Designing a Minibinder Against a Resolvase N-Terminal Domain

The target is the N-terminal domain of a resolvase from Bacillota, and the sequence used here may be only one domain of the protein. Resolvases are enzymes that cut and rejoin DNA.

Target sequence: MSVNLVPAVIAVKAGKDKAGQNAIVHQVAQITTKCCYYNVEIVEGFVSFGGLKDIKKEAIKIFEKKAYRYLMIYSPTQFTQNEKEYREFVEELEQFYNIHVKQLRP

The site combines an exposed strand, running roughly from the target's E41 to S48, with two helices. One helix (G20 to Y38) offers a greasy stripe that includes I24, V25, V28, A29 and T32. The other (D54 to K65) mixes acidic and basic residues, with E58 and D54 nearest the binder's first loop.

The starting binder has 75 residues. Its short strand, V13 to F16, pairs backbone to backbone with the target's strand. Its helix 2 sits near the target's C36 and Y37, and its long helix 3 runs along the greasy stripe.

Starting design: QEEEEEEEEDKDVVRFPFGPDDYQEFREIVEQLSELFKSTGLSFDEAFDLVAAYLEVPVKRFLPRVKKKVEKKQQ

A model of the two together, with the target as the first chain:
Amino acid sequence: MSVNLVPAVIAVKAGKDKAGQNAIVHQVAQITTKCCYYNVEIVEGFVSFGGLKDIKKEAIKIFEKKAYRYLMIYSPTQFTQNEKEYREFVEELEQFYNIHVKQLRP
Amino acid sequence: QEEEEEEEEDKDVVRFPFGPDDYQEFREIVEQLSELFKSTGLSFDEAFDLVAAYLEVPVKRFLPRVKKKVEKKQQ
């Protein structure tokens, strides 16, 4: 096992009601567990109430101060139902920032 | 049409910085639980689900500041 950890940022989605707070805890716990199993170090995290534009802006702001390689999300469908929009989001982060978007669920 | 909304940055996100101690604490918990469940013969998926469920407890304590900010934005 390599001792080098790959740095990652996690983005989770806020629910619109009180059940949404438990959803935040669930998302963070699931992503963190995956990261630990795969030697991925979480260096920042944020909760989004919005869509892909808000996530992209925040991911880039963090990257300007702290290099990382993975942006971890629970599921793309939390942020968009538009597959083209999601693909463009992923491609932009990879091509211009070398950030790889990883998802736990489809 | 929505020029002012495009200028209101960060209103739709709440950051919760992970420090080195936070990640290391979670990693130690995951490693200990994973080793325990591995010794009981659970499958990888069964062990993952249990570890993640147990991790919710410390995650809940880690996120109280985020929960307060989220509640404030929802009001």

Every structure and every effect on binding described here comes from a prediction model, not from a laboratory test, so whether any of these designs really binds is unknown. Each design is compared with the best design so far.

What happens when two side chains on helix 3 change by a single carbon group each, in E56D/V66I?

Prediction: the pair is harmless, with binding about the same, so the starting design stays the best design so far. E56 packs on the target's V25, H26 and A29 and hydrogen-bonds to H26; D56 keeps only V25, probably because its side chain is shorter. V66 touches the target's V47, while I66 touches I24 instead. The two mutations are not tested apart.

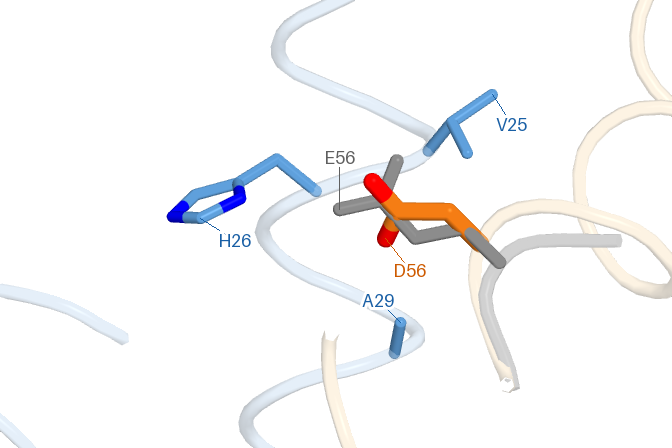
Close-up of E56D, with the old side chain in gray, the new one in orange and the target's V25, H26 and A29 in blue. Here and below, any dashes link polar atoms that lie close in one sampled model; only those that persist from model to model count as bonds in the text.

D12 sits in the loop before the strand, close to the acidic D54 of the target, and V59 sits mid-helix 3. Could both turn larger and greasier, as D12L/V59W?

Prediction: this design is strongly disfavored by the calculation, and it is set aside. D12 pairs backbone to backbone with the target's F49, and V59 packs on V25, V28 and A29. For the new design the model finds no placement it trusts, so the new contacts can't be read. Tryptophan is much larger than valine and may not fit against the target's helix, but the pair leaves open which mutation does the damage.

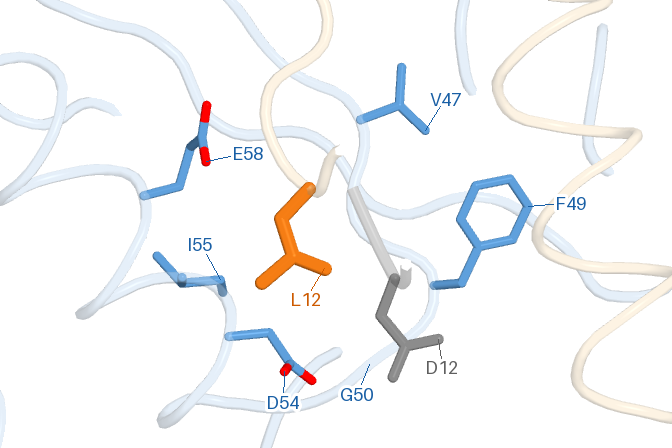
Close-up of D12L, the variant laid onto the earlier design's pose, with the target's V47, F49, D54 and E58 among the residues drawn.

D10, in the same loop, lies near the target's E58, a like charge. Does reversing that charge help when V51 on helix 3 also loses its side chain, as D10K/V51G?

Prediction: the combination is harmful, and it is not kept. K10 settles into no lasting contact with the target, so the hoped-for attraction to E58 doesn't appear in the model. V51 packs on the target's T33, and G51 hardly reaches it, as expected of a residue with no side chain. Nearby, S34 also loses its hydrogen bond to the target's Y37. The charge change can't be judged alone here.

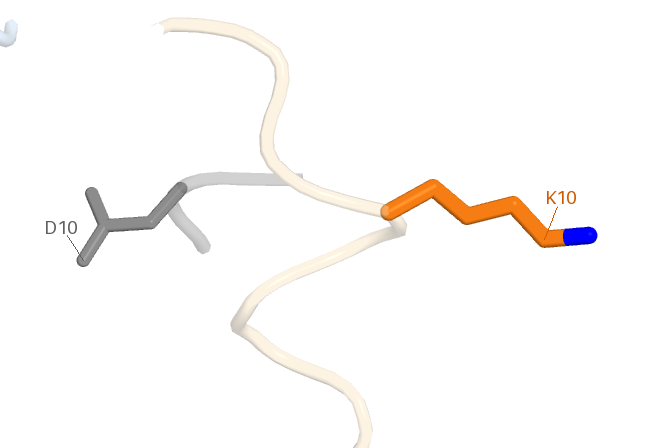
Close-up of D10K, the old binder laid onto the new pose, with no target residue close enough to be drawn.

Y23 is on helix 2, beside the target's strand. What if this large aromatic becomes a small polar residue, as Y23N?

Prediction: the mutation is helpful, and N23 is carried forward. Y23 packs on the target's C36, E41 and I42 and hydrogen-bonds to the backbone of V40. N23 gives up C36 but still packs on E41 and I42, and its hydrogen bond moves to the backbone of I42. A small polar side chain may simply suit this strand better than a bulky ring. As a single mutation, it earns the credit itself.

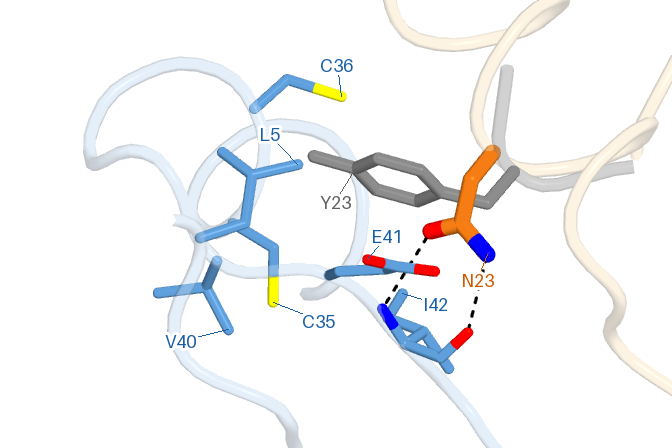
Close-up of Y23N, with the target's C36, V40, E41 and I42 among the residues drawn.

A52 faces the target's helix from helix 3. Does adding one hydroxyl, A52S, change anything?

Prediction: the change is neutral, and A52 stays. The alanine packs on the target's Q30; the serine does too, and adds a hydrogen bond to it. The extra bond brings no predicted gain, perhaps because Q30 is polar enough to be satisfied by water anyway.

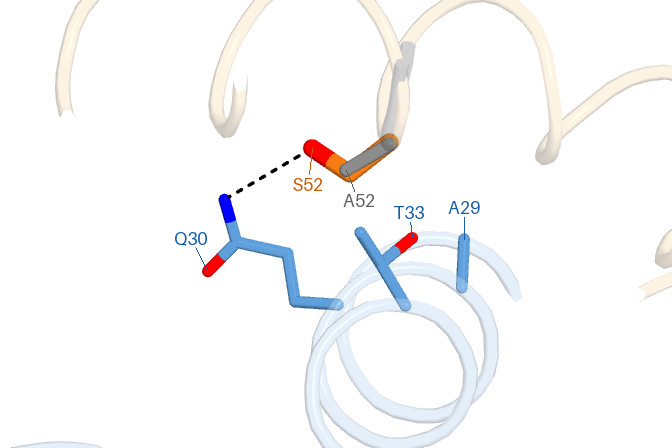
Close-up of A52S, with the target's A29, Q30 and T33 drawn.

Can helix 3 take two tyrosines, one replacing an aromatic and one replacing an acid, as F48Y/E56Y?

Prediction: the pair makes little difference, and neither mutation is kept. F48 packs on the target's Q30, T33 and K34. Y48 holds T33 and K34, adds Y37, and hydrogen-bonds to the backbone of Q30. Y56 swaps the glutamate's hydrogen bond to H26 for one to N22 and loses A29. Contacts are both gained and lost, which fits a flat result.

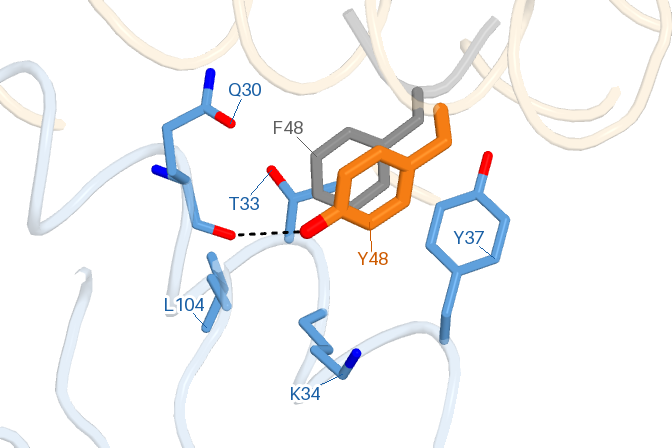
Close-up of F48Y, with the target's Q30, T33, K34 and Y37 among the residues drawn.

E6 lies on helix 1, at the edge of the binder. Would an aromatic there, E6Y, find something to hold?

Prediction: it is harmless but no improvement, so E6 remains. Neither the glutamate nor the tyrosine has a lasting contact with the target in these models, which probably explains why the swap hardly matters.

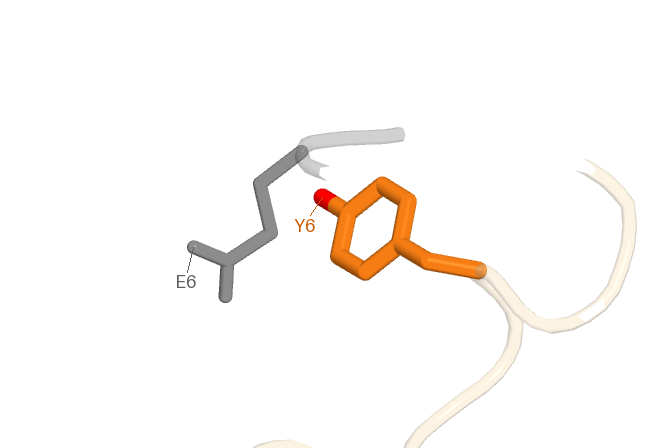
Close-up of E6Y, the old binder laid onto the new pose, with no target residue close enough to be drawn.

What if one helix 3 position turns from acidic to basic while another, near the end of the helix, turns acidic, as E56K/Q74D?

Prediction: binding is about the same, and the best design so far is unchanged. K56 still packs on the target's V25 and H26 but loses A29 and the hydrogen bond to H26. Position 74 only grazes the target's K16 both before and after. An acid might be expected to attract that lysine, but the model shows no firmer contact.

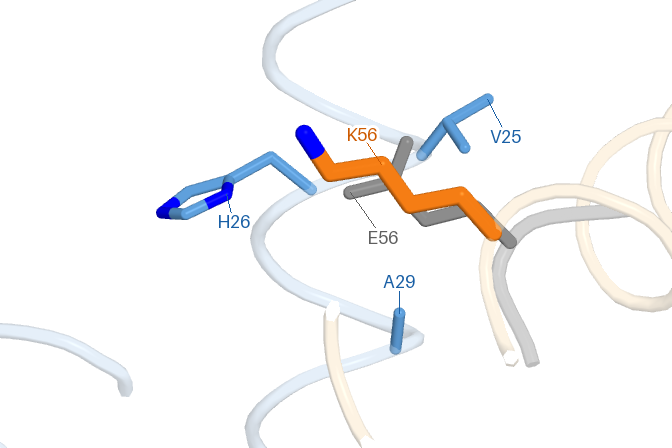
Close-up of E56K, with the target's V25, H26 and A29 drawn.

Where the loop meets the strand, does it matter if D12 loses its charge and V13 gains a hydroxyl, as D12G/V13T?

Prediction: the pair is tolerated without gain, and it is not adopted. G12 keeps the backbone pairing with the target's F49 and no longer puts a negative charge near D54. T13 still packs on F46 and E58, trades D54 for S48, and hydrogen-bonds to E58. The backbone pairing, which needs no particular side chain, may be what matters most at position 12.

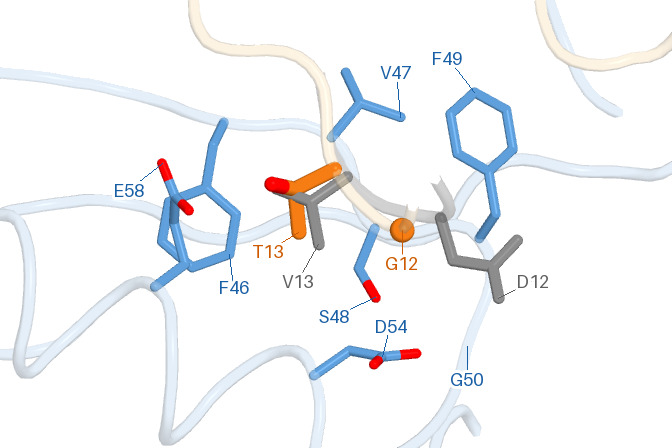
Close-up of V13T and D12G, with the target's F46, F49, D54 and E58 among the residues drawn.

Near the end of helix 3, K67 and Q74 both sit at the rim of the interface. Can they do more as a greasy and a basic residue, K67L/Q74R?

Prediction: the pair is favored by the calculation, and both mutations are carried forward. K67 only brushes the target's Q21, whereas L67 packs on Q21 and I24. Q74 only brushes K16, whereas R74 packs on K16 and D17 and hydrogen-bonds to the backbone of G15 and D17. Leucine plausibly suits the greasy I24, and arginine the acidic D17, though the gain can't be divided between them.

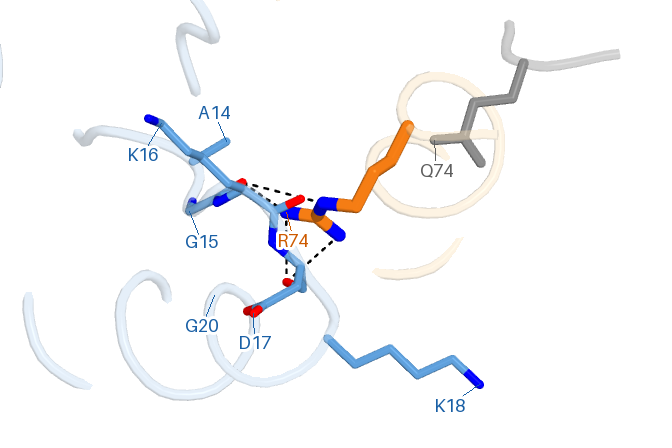
Close-up of Q74R, the old binder laid onto the new pose, with the target's G15, K16 and D17 among the residues drawn.

F16 is on the binder's strand and F18 just after it. How do they fare as a more polar ring and a smaller greasy residue, F16Y/F18L?

Prediction: this design is harmful, and both phenylalanines stay. Y16 keeps its backbone pairing with the target's G45 and its packing on G45 and F46, but loses I10 and V47. L18 still packs on I42, as F18 does. Tyrosine's hydroxyl may be unwelcome among greasy neighbors, but the pair does not show which mutation costs more.

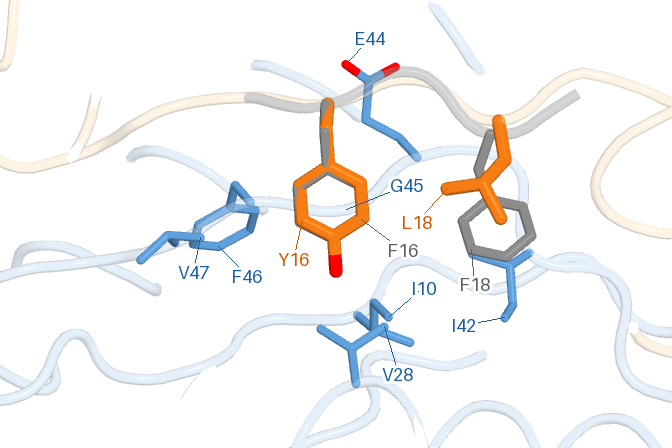
Close-up of F16Y and F18L, with the target's I10, I42, G45, F46 and V47 among the residues drawn.

What if F16 instead becomes a compact, non-aromatic residue, and K60 on helix 3 changes to the other long basic one, as F16I/K60R?

Prediction: the pair is helpful, and both mutations are carried forward. I16 keeps the backbone pairing with the target's G45 and packs on G45, F46 and V47, giving up only I10, which F18 now reaches. R60 keeps V25 and adds a hydrogen bond to N22. The smaller residue may fit the strand better than the ring, but this test alone can't separate it from R60.

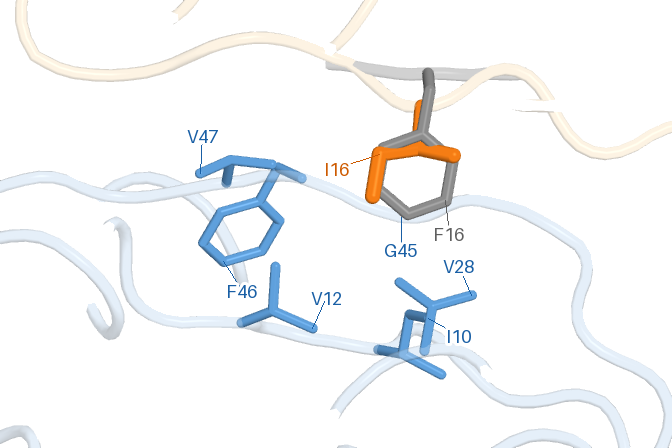
Close-up of F16I, with the target's I10, G45, F46 and V47 among the residues drawn.

Does the new I16 give way to a tyrosine, with a serine again at position 52, as I16Y/A52S?

Prediction: the design is much worse, so I16 and A52 stay. Y16 keeps every listed contact of I16: the backbone pairing with the target's G45 and the packing on G45, F46 and V47. S52 adds its hydrogen bond to Q30. Elsewhere, E56 loses A29 and L63 loses V25. These small shifts don't explain so large a drop. A52S made no difference in an earlier design, so suspicion falls on the larger, more polar tyrosine.

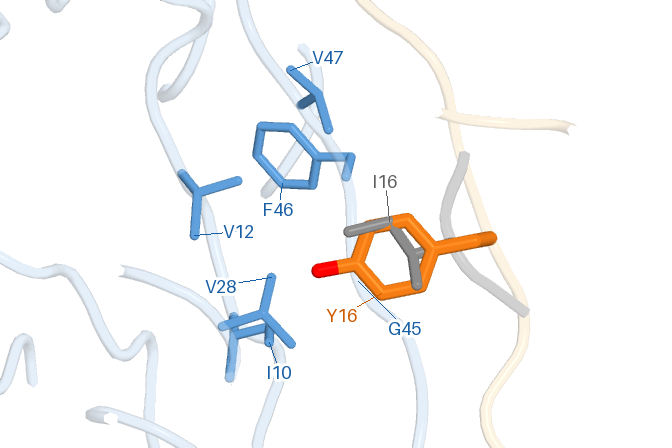
Close-up of I16Y, with the target's I10, G45, F46 and V47 among the residues drawn.

Can helix 3 carry a longer polar residue at 52 and a slightly larger greasy one at 70, as A52Q/V70L?

Prediction: the pair is disfavored, and neither mutation is kept. Q52 packs on the target's Q30 and T33 just as A52 does, so its extra length buys no new contact. L70 holds V47 and F49 but loses I24. That lost greasy contact may contribute, though the two mutations are never separated.

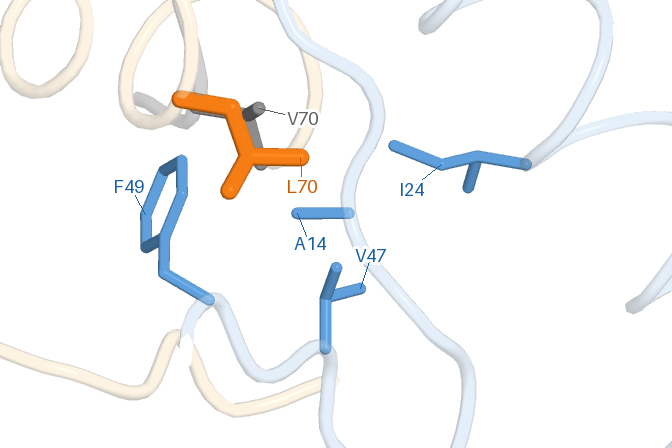
Close-up of V70L, with the target's I24, V47 and F49 among the residues drawn.

What if the original phenylalanine returns to the strand, again alongside the serine, as I16F/A52S?

Prediction: this is a step backward, and I16 stays. F16 keeps the backbone pairing with the target's G45 and regains I10, and the binder's D49 even forms a salt bridge with R105. Yet F18 loses I10, E56 loses A29 and L63 loses V25. The bulkier ring may gain its own contact at its neighbors' expense.

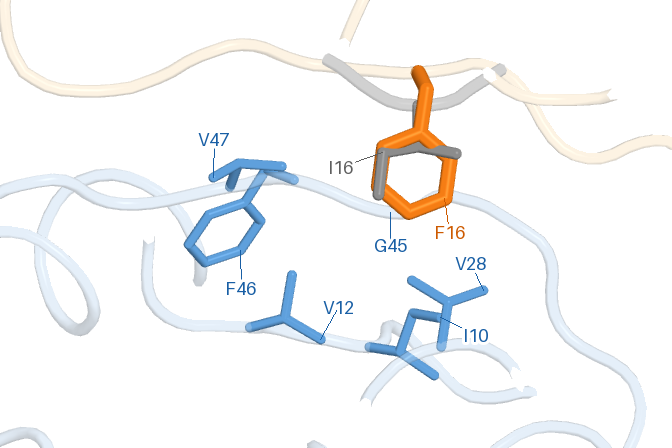
Close-up of I16F, with the target's I10, G45, F46 and V47 among the residues drawn.

On its own, does F18 need to be aromatic, or will F18L do?

Prediction: the mutation is harmful, and F18 stays. The phenylalanine packs on the target's I10 and I42, while the leucine keeps only I42. A smaller side chain probably fills less of this greasy spot, and here no second mutation clouds the result.

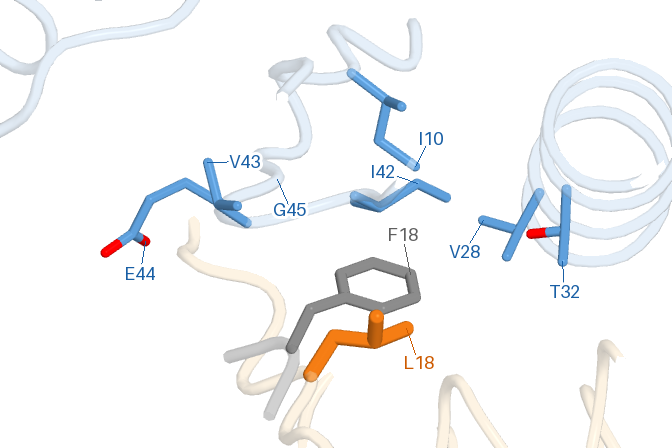
Close-up of F18L, with the target's I10, I42 and V43 among the residues drawn.

And A52S by itself, in the best design so far?

Prediction: it is neutral once more, and A52 stays. S52 packs on the target's Q30 and T33 as the alanine does and hydrogen-bonds to Q30, while E56 loses A29. This also makes the serine an unlikely cause of the losses seen beside I16Y and I16F.

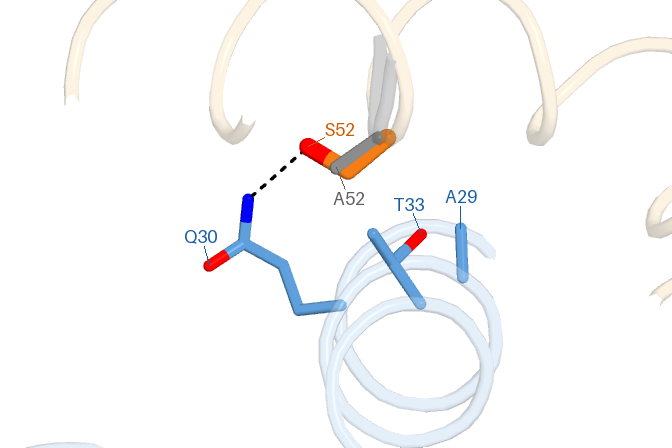
Close-up of A52S, with the target's A29, Q30 and T33 drawn.

The overall best is therefore the design that arose with F16I/K60R. It carries Y23N, K67L, Q74R, F16I and K60R, and it is predicted to be far better than the starting design, with a confidently modelled interface.

Final design: QEEEEEEEEDKDVVRIPFGPDDNQEFREIVEQLSELFKSTGLSFDEAFDLVAAYLEVPVRRFLPRVLKKVEKKRQ

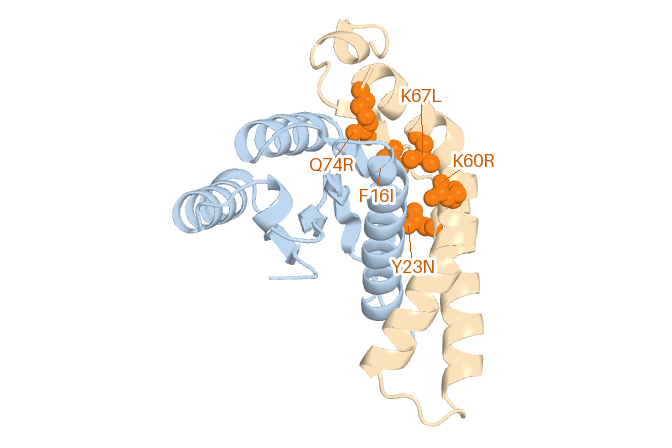
The whole final complex, target in pale blue and binder in pale orange, with the side chains that differ from the start as orange spheres.

What, then, do the predictions favor against this target? First, a binder strand that pairs with the target's strand through the backbones of positions 12, 14 and 16. At 16, a compact greasy isoleucine is favored over phenylalanine or tyrosine, even though phenylalanine touches more. At 18, a phenylalanine reaching I10 and I42 is favored over leucine. R15 forms salt bridges with the target's E44 and E58, a sensible use of basic charge beside acids, though it was never varied.

On helix 2, a small polar asparagine at 23 is favored over tyrosine. On helix 3, greasy residues at 59, 63, 67 and 70 line the stripe formed by I24, V25, V28 and A29, while arginines at 60 and 74 reach N22, G15 and D17. The gains at 60, 67 and 74 came in pairs, so their separate shares are unknown. Position 52 accepts alanine or serine equally, and position 56 tolerates several side chains, at least in the pairs tried.

The predictions advise against a polar ring at 16 and a shrunken side chain at 18. More tentatively, since the evidence comes from pairs, they also warn against tryptophan at 59, glycine at 51, and glutamine at 52 with leucine at 70. Finally, an added contact is not a gain in itself: the extra hydrogen bond of S52 never improved the prediction.